The target is a PIN-like protein of the DUF5615 family from Cyclobacteriaceae, and the sequence used here may be a single domain of it. Its binding site is made of helical surface and an adjoining loop. The binder is a nanobody, numbered sequentially along its chain rather than by an antibody scheme.

Target sequence: MKILIDENLSWRIKKYFVNTIDEIKHVSDVKLLNSPDQDIWNWAKNHKYDILTKDTDFYFLSSFYGCPPKIIRLNVGNLSTNLIVEKIFINFDTIESFLNQKDDCYLDIF

Starting nanobody: EVQLVESGGGVVQPGGSLRLSCVASRILVEDHNIAWYRQTPGNQRDWLATINGDDITVYADSVKGRFTVSRDNAKNTVYLQMNSLRPEDTALYYCRDLKTSYWGQGTLVTVSS

Computed backbone of the complex, before any changes:
């Protein structure tokens, strides 16, 4: 499991998952901060990362090109980092199952 | 290869306390995220709490203030201290290594008069 966190989520999320996710990076770790969505998409595809994001920026890319990369969208408001982390743990089985399936390329978590 | 063994379940009255243990082998609990879950018949397993190697803990809202997760690295064990138990806490309790997705076999907690 290799996850790239988009800029609309805090880099502080990483510390909660270092022992869970094989590789977790934020767009700031790979010089993609403020980059166009297409560049983030292409980087994730080429490096075999899936994307974790808070908004709809990748929906159309996923619809047109499919996966890889898979897109995990947290459909949440302005939650604290701790509450976002709780949301991920609550949905961990769903996320893990989604990432291991070949059929779906976009997961929307409420 | 990885094994997690839960223990400490039993029958307790409402308002009582129990401490569950999750003993690991073939992994070091200080290098993994260990989570506690519970399951009632006919339902999915519900996440309760996680502890990582840096003692960072996260709790589900339903158990905050009543349950505490902790780790003893010398015994390679993660604990769930459950206080102020309610009948709705009756469930099969599992520990899980989130890195390998290995589950323990579960320990039964019954909260009943």
């Amino acid at each position: 499991m290799k996850i790239l966190i988009d800029e609309n989520l805090s880099w502080r999320i990483k510390k909660y998952f270092v022992n869970t996710i094989d590789e977790i990076k934020h767009v700031s770790d790979v010089k993609l901060l403020n980059s166009p969505d297409q560049d983030i998409w292409n980087w994730a595809k080429n490096h075999k990362y899936d994307i974790l994001t808070k908004d709809t920026d990748f929906y159309f890319l996923s619809s047109f090109y499919g996966c890889p990369p898979k897109i995990i969208r947290l459909n949440v408001g302005n939650l604290s980092t701790n509450l976002i982390v709780e949301k991920i743990f609550i949905n961990f089985d769903t996320i893990e199952s989604f990432l291991n399936q070949k059929d779906d390329c976009y997961l929307d978590i409420f | 290869e990885v094994q997690l063994v839960e223990s400490g379940g039993g029958v307790v009255q409402p308002g009582g306390s129990l401490r569950l243990s999750c003993v690991a082998s073939r992994i070091l609990v200080e290098d993994h995220n260990i989570a506690w879950y519970r399951q009632t018949p006919g339902n999915q397993r519900d996440w309760l709490a996680t502890i990582n190697g840096d003692d960072i803990t996260v709790y589900a809202d339903s158990v905050k203030g009543r349950f505490t997760v902790s780790r003893d690295n010398a015994k390679n064990t993660v604990y769930l201290q459950m206080n102020s138990l309610r009948p709705e806490d009756t469930a099969l309790y599992y520990c899980r290594d989130l890195k390998t997705s290995y589950w323990g076999q579960g320990t039964l907690v019954t909260v009943s008069s």

On the target, the loop runs from Val18 to Asp22, between a helical stretch at Lys15 to Phe17 and a helical face spanning Val85 to Glu96. All structures and outcomes here come from prediction, and no affinity has been measured. Each mutant is compared with the baseline, the best design up to that point.

The first mutant changes aspartate 31 to serine in CDR1 and arginine 96 to phenylalanine in CDR3. Asp31 hydrogen-bonds through its backbone to the target's Asn19, while Arg96 rests against the target's Phe92 and forms salt bridges with its Asp93 and Glu96. Predicted binding is greatly reduced, and the nanobody cannot be placed reliably. Losing the positive charge beside the acidic residues is a plausible cause, though the two substitutions cannot be separated.

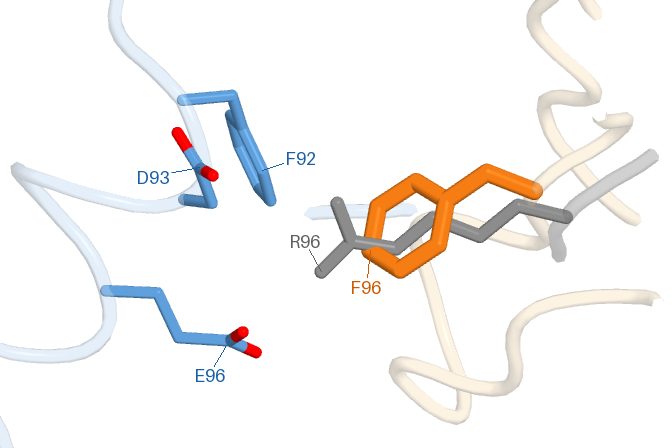
Arginine 96 to phenylalanine near the target's Phe92, Asp93 and Glu96, with the old side chain in gray, the new one in orange and target residues in blue. Each close-up shows one of several predicted models, with close polar atoms joined by dashes; the discussion ignores those that don't recur across predictions.

The next substitution is arginine 96 to lysine, at the same position facing the target's Phe92, Asp93 and Glu96. Predicted binding is essentially unchanged, so the starting design remains the baseline. Lysine keeps the salt bridges but gives up the contact with Phe92, suggesting that charge matters more here than arginine's particular shape.

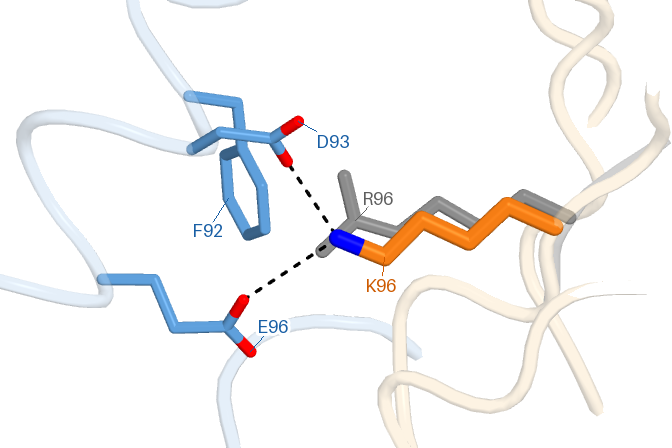
Arginine 96 to lysine, with the target's Phe92, Asp93 and Glu96.

In CDR1, asparagine 33 goes to tryptophan. The asparagine lies against the target's Asn19 and Thr20, hydrogen-bonding to Thr20 and to the backbone of Tyr16. This reduces predicted binding. The tryptophan meets the target's Phe17, Thr20 and Phe92, but the hydrogen bonds and the Asn19 contact are gone. Its large ring may keep CDR1 from sitting closely against the target loop.

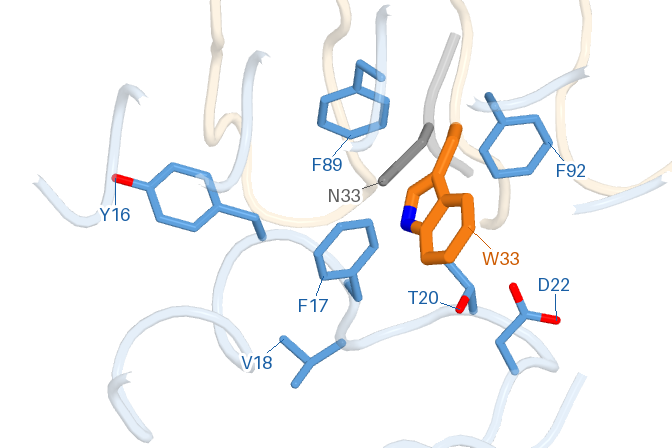
Asparagine 33 to tryptophan among target residues including Tyr16, Phe17, Thr20 and Phe92.

Arginine 96 to leucine puts an aliphatic side chain where the arginine contacts the target's Phe92 and pairs with Asp93 and Glu96. Predicted binding falls sharply, with no dependable model of the complex. Leucine might suit Phe92, but it offers nothing to the carboxylates, which probably need a positive partner.

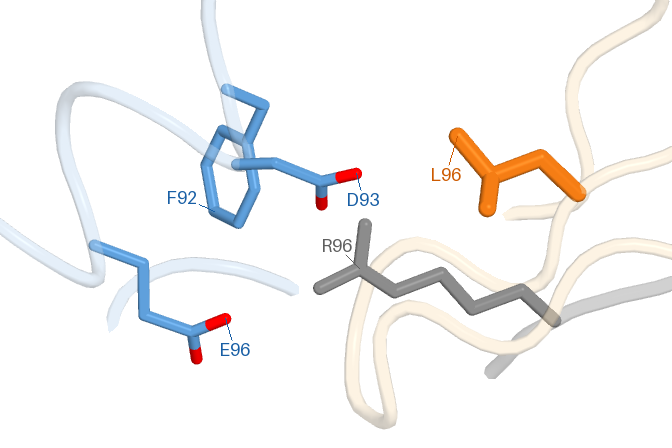
Arginine 96 to leucine beside the target's Phe92, Asp93 and Glu96.

Another mutant pairs isoleucine 56 to glutamate in CDR2 with serine 101 to isoleucine in CDR3. Ile56 leans on the target's Lys15 and Tyr16, and Ser101 hydrogen-bonds to the target's Glu96. Predicted binding is much reduced, and the nanobody's placement becomes uncertain. One substitution puts charge into a nonpolar contact and the other removes a hydroxyl, so either could be responsible.

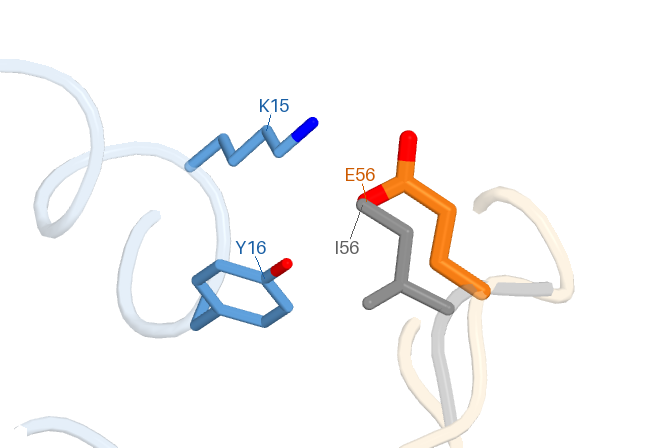
Isoleucine 56 to glutamate, with the target's Lys15 and Tyr16.

Asparagine 33 to histidine comes together with isoleucine 56 to arginine. The old residues contact the target's Tyr16, Asn19 and Thr20, and its Lys15 and Tyr16, respectively. There is a large reduction in predicted binding, and no trustworthy arrangement emerges. Histidine may crowd the loop, and arginine may be repelled by Lys15, but neither is tested alone.

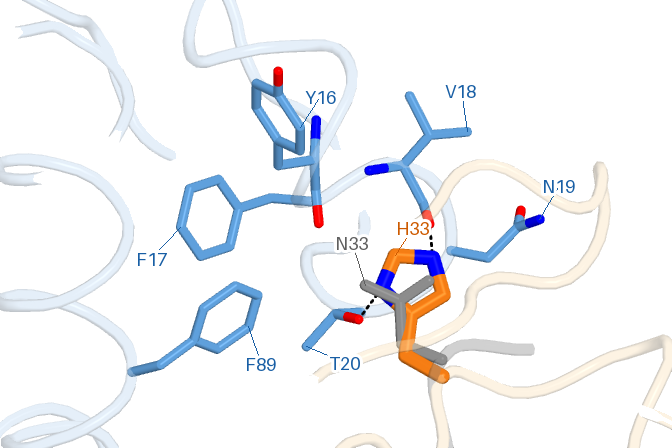
Asparagine 33 to histidine near target residues including Tyr16, Asn19 and Thr20.

Arginine 96 to tyrosine offers a ring and a hydroxyl in place of the arginine's contacts with the target's Phe92, Asp93 and Glu96. Predicted binding is strongly reduced, and the model does not settle on a binding mode. A neutral hydrogen-bond donor apparently cannot stand in for the charge that arginine and lysine share.

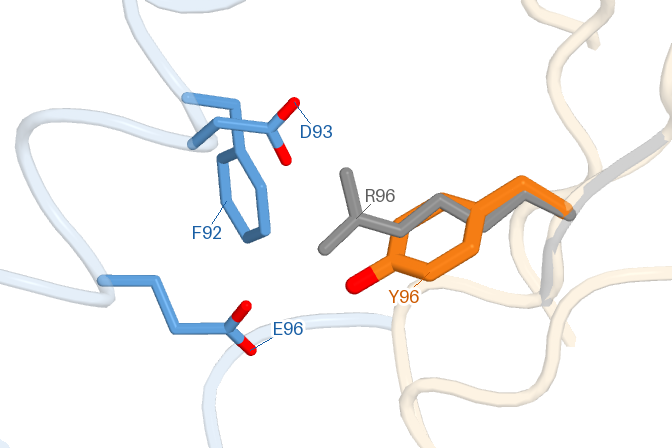
Arginine 96 to tyrosine, laid onto the earlier design's pose, with the target's Phe92, Asp93 and Glu96.

Nearby in CDR3, leucine 98 changes to arginine. The leucine nestles against the target's Thr20, Phe89 and Phe92. Predicted binding drops steeply, leaving no reliable complex to inspect. This largely hydrophobic spot is probably a poor home for a long, charged side chain, which is costly to strip of water.

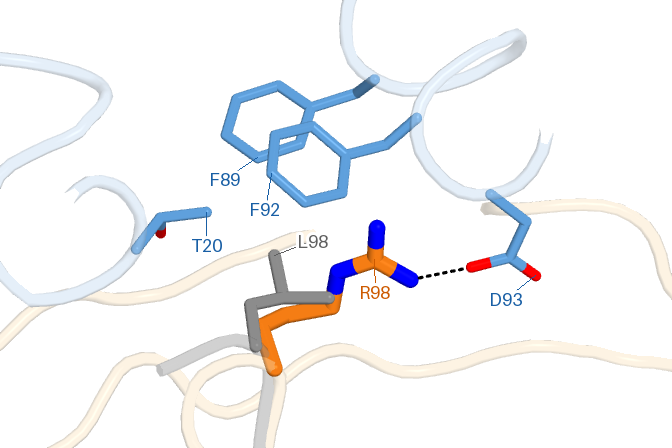
Leucine 98 to arginine, with the target's Thr20, Phe89, Phe92 and Asp93.

Isoleucine 56 to leucine is combined with arginine 96 to leucine, altering the contact with the target's Lys15 and Tyr16 and the one with its Phe92, Asp93 and Glu96. The mutant has greatly reduced predicted binding and an uncertain orientation. Leucine at 96 does as much harm alone, so this says little about leucine at 56.

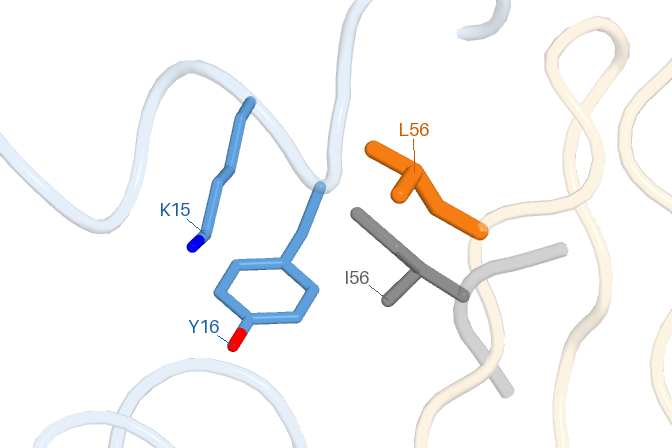
Isoleucine 56 to leucine beside the target's Lys15 and Tyr16.

Histidine 32 to methionine changes a CDR1 residue that only grazes the target's Asn19. Predicted binding is improved, and this mutant becomes the baseline. Methionine makes the same marginal contact, while the nanobody's Lys99 gains a salt bridge with the target's Asp22. The local contact does not explain the gain, which may come from a small shift in how the binding loops sit.

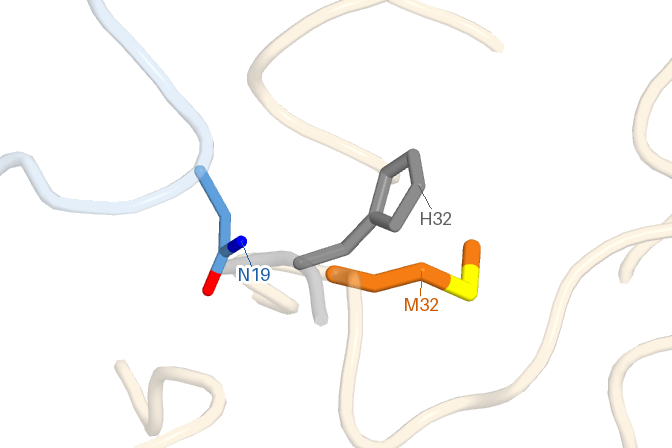
Histidine 32 to methionine, with the target's Asn19.

With Met32 in place, threonine 50 goes to serine in CDR2, where the threonine presses against the target's Phe89. Predicted binding improves, and Ser50 is carried forward. The serine only brushes Phe89. Elsewhere, the nanobody's Asn52 gains contact with the target's Val18, and its Asn33 loses the hydrogen bond to the backbone of the target's Tyr16. Removing a methyl group may let CDR2 settle more comfortably on the site.

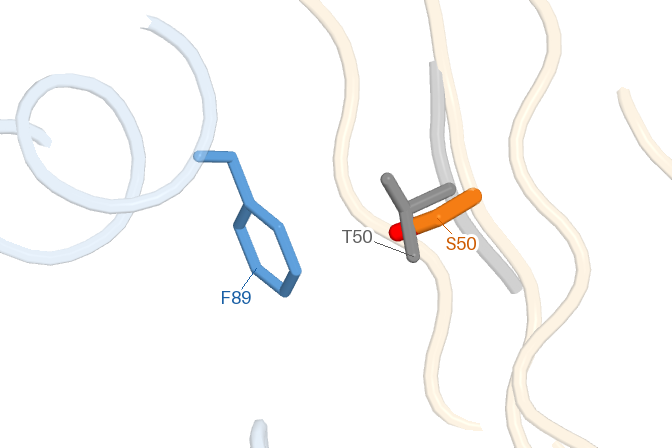
Threonine 50 to serine next to the target's Phe89.

Serine 101 to tyrosine replaces the small CDR3 residue that hydrogen-bonds to the target's Glu96. The result is a large reduction in predicted binding. Tyrosine makes only glancing contact with the target's Glu96 and Asn100, and the hydrogen bond is lost. Its hydroxyl probably sits too far from the backbone to do the serine's job.

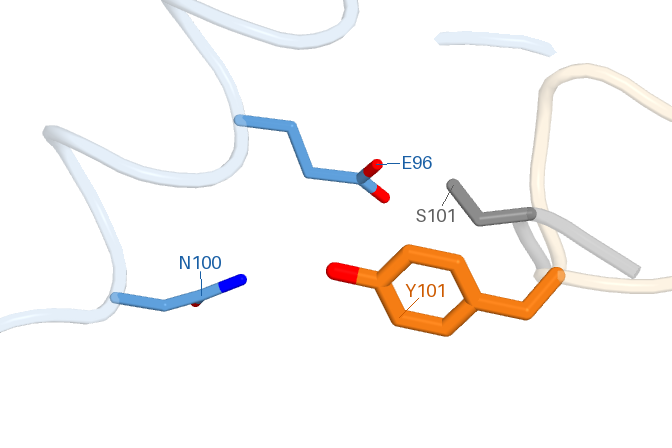
Serine 101 to tyrosine, with the target's Glu96 and Asn100.

Two CDR2 substitutions follow, asparagine 52 to proline and isoleucine 56 to asparagine. Asn52 hydrogen-bonds to the backbone of the target's Lys15 and touches Val18, while Ile56 lies against Lys15 and Tyr16. Predicted binding is markedly reduced. Pro52 contacts Tyr16 but cannot donate the hydrogen bond, and Asn56 keeps the isoleucine's neighbors with a more polar side chain. The nanobody's Asp31 and Gly53 lose backbone hydrogen bonds to the target's Asn19, although its Glu30 gains one and its Ser50 moves against the target's Phe89. The loops seem to rearrange, and either substitution could be the cause.

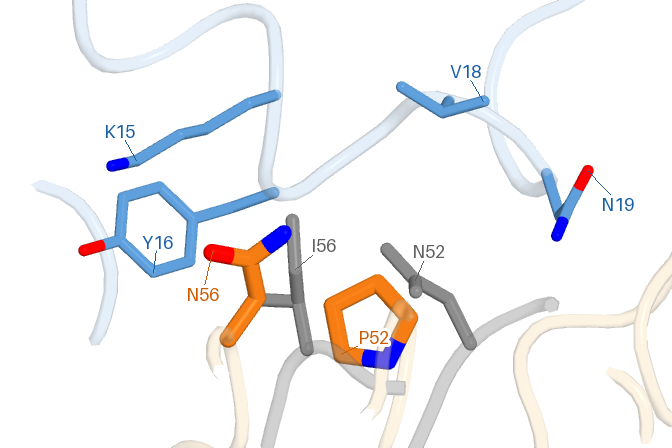
Asparagine 52 to proline and isoleucine 56 to asparagine, with the target's Lys15, Tyr16, Val18 and Asn19.

Aspartate 31 to lysine and aspartate 54 to arginine reverse charges in CDR1 and CDR2. Asp31 has its backbone hydrogen bond to the target's Asn19, and Asp54 lightly touches the target's Val18. Predicted binding is heavily reduced. Lys31 keeps the backbone bond and Arg54 makes fuller contact with Val18, but the framework's Lys64 loses its salt bridge with the target's Glu86. Added positive charge in the vicinity of the target's Lys15 may shift the nanobody, though the share of each substitution is unknown.

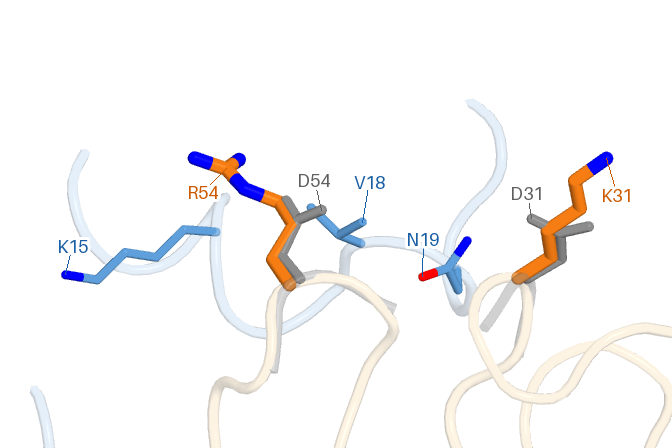
Aspartate 31 to lysine and aspartate 54 to arginine, with the target's Lys15, Val18 and Asn19.

Tyrosine 59 to leucine alters a CDR2 residue in faint contact with the target's Glu86. Predicted binding stays about the same, and the baseline keeps its tyrosine. Leucine is just as peripheral, and a new backbone hydrogen bond from the nanobody's Asp61 to Glu86 brings no evident benefit. This side chain seems to contribute little to the interface.

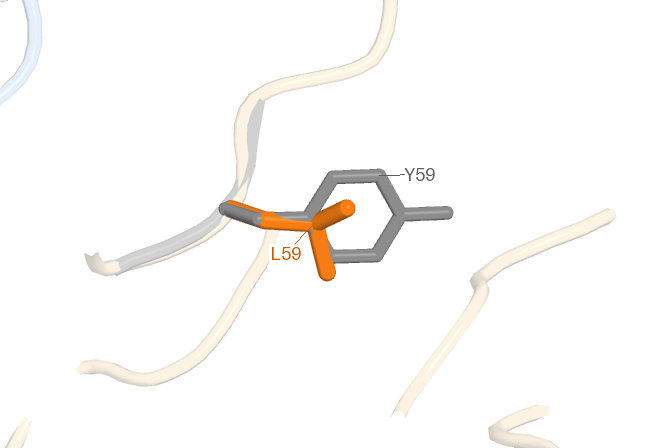
Tyrosine 59 to leucine, with no target residue close enough to be drawn.

The next mutant joins asparagine 33 to glycine with arginine 96 to lysine. In this baseline, Asn33 touches the target's Asn19 and hydrogen-bonds to Thr20, and Arg96 pairs with the target's Asp93 and Glu96. Predicted binding is improved, and both substitutions enter the baseline. Gly33 forms a backbone-to-backbone hydrogen bond with Asn19, and Lys96 keeps the salt bridges. The nanobody's Tyr37 gains a hydrogen bond to Asp93, its Ser50 closes on the target's Phe89, and its Gly53 loses a backbone bond to Asn19. Its Lys99 trades the salt bridge with the target's Asp22 for a backbone-to-backbone bond with Thr20.

Removing the side chain at 33 may let the main chains approach each other, which would fit the result with tryptophan. Lysine at 96 is neutral in the starting design, but glycine is never tested alone, so the gain belongs to the pair.

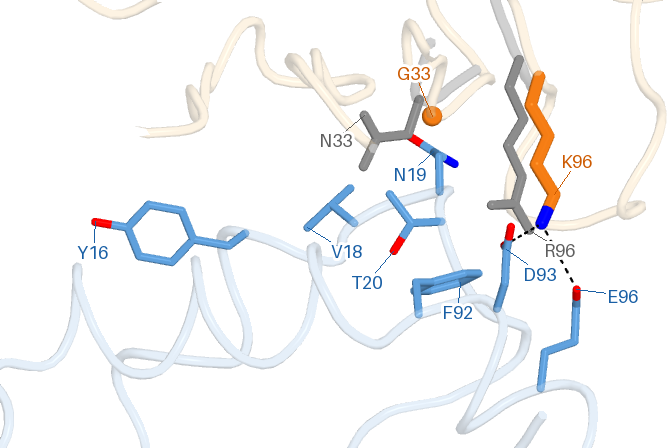
Asparagine 33 to glycine and arginine 96 to lysine, with target residues including Asn19, Thr20, Asp93 and Glu96.

Lysine 99 to tyrosine changes the CDR3 residue that now lies along the target's Thr20, Ile21 and Asp22 and bonds backbone to backbone with Thr20. Predicted binding is severely reduced, and the complex cannot be modelled with confidence. Tyrosine could in principle make the same backbone bond, so the likelier problem is a rigid, neutral ring replacing a flexible, positive chain beside Asp22.

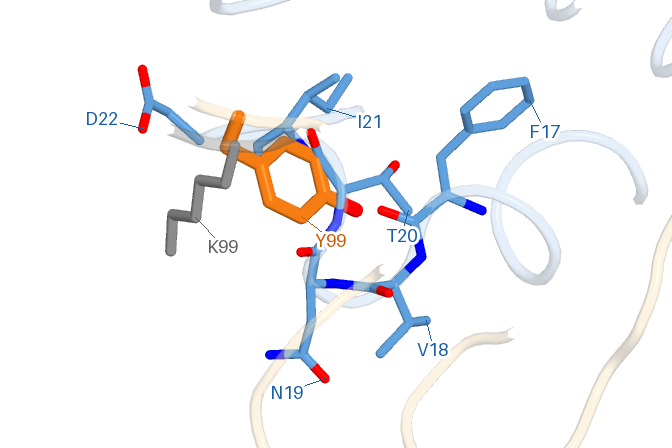
Lysine 99 to tyrosine, laid onto the earlier design's pose, with target residues Phe17 through Asp22.

Leucine 98 to valine shortens the side chain that sits against the target's Thr20, Phe89 and Phe92. Predicted binding is reduced by a wide margin. Valine touches the same residues, but the nanobody loses its links from Gly33 to the target's Asn19, Tyr37 to Asp93 and Lys64 to Glu86, while its Gly53 regains a backbone bond to Asn19. The shorter, beta-branched residue may seat the whole nanobody differently. Taken with the arginine result, this suggests that the position needs leucine's shape as well as its hydrophobicity.

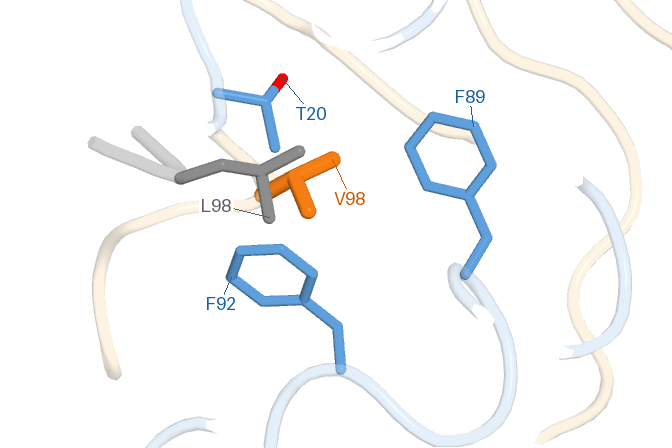
Leucine 98 to valine, with the target's Thr20, Phe89 and Phe92.

The best design carries histidine 32 to methionine, asparagine 33 to glycine, threonine 50 to serine and arginine 96 to lysine. Its predicted binding is greatly improved over the starting nanobody, and its interface is modelled with confidence.

Final nanobody: EVQLVESGGGVVQPGGSLRLSCVASRILVEDMGIAWYRQTPGNQRDWLASINGDDITVYADSVKGRFTVSRDNAKNTVYLQMNSLRPEDTALYYCKDLKTSYWGQGTLVTVSS

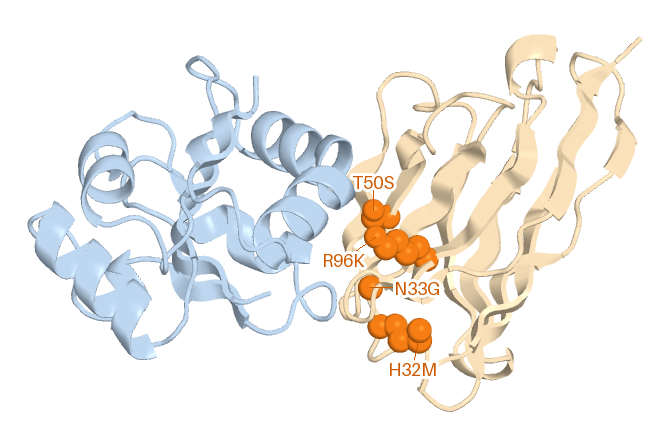
The whole final complex, with the target in pale blue, the nanobody in pale orange and the side chains that differ from the start as orange spheres.

Against this target, the predictions favor a positive residue at nanobody position 96, lysine or arginine, facing the target's Asp93 and Glu96, with a small hydroxyl at 101 also serving Glu96. They favor leucine at 98 against the target's Thr20, Phe89 and Phe92, and lysine at 99 along the loop. Close backbone contact with the target's Asn19 and Thr20 goes with glycine at 33, alongside Lys96. Serine is preferred to threonine at 50, and methionine to histidine at 32, though the latter effect appears indirect.

The modelled interface also rests on the nanobody's Trp47 and Val58 around the target's Phe89, Tyr37 at Asp93 and Lys64 at Glu86, none of which is varied here. The nanobody's Asn52 and Ile56, at the target's Lys15 and Tyr16, are changed only in double mutants with reduced predicted binding, so keeping them is the cautious choice. The predictions argue against neutral residues at 96, charge or a shorter branched chain at 98, large rings at 33, 99 or 101, and making positions 31 and 54 positive together.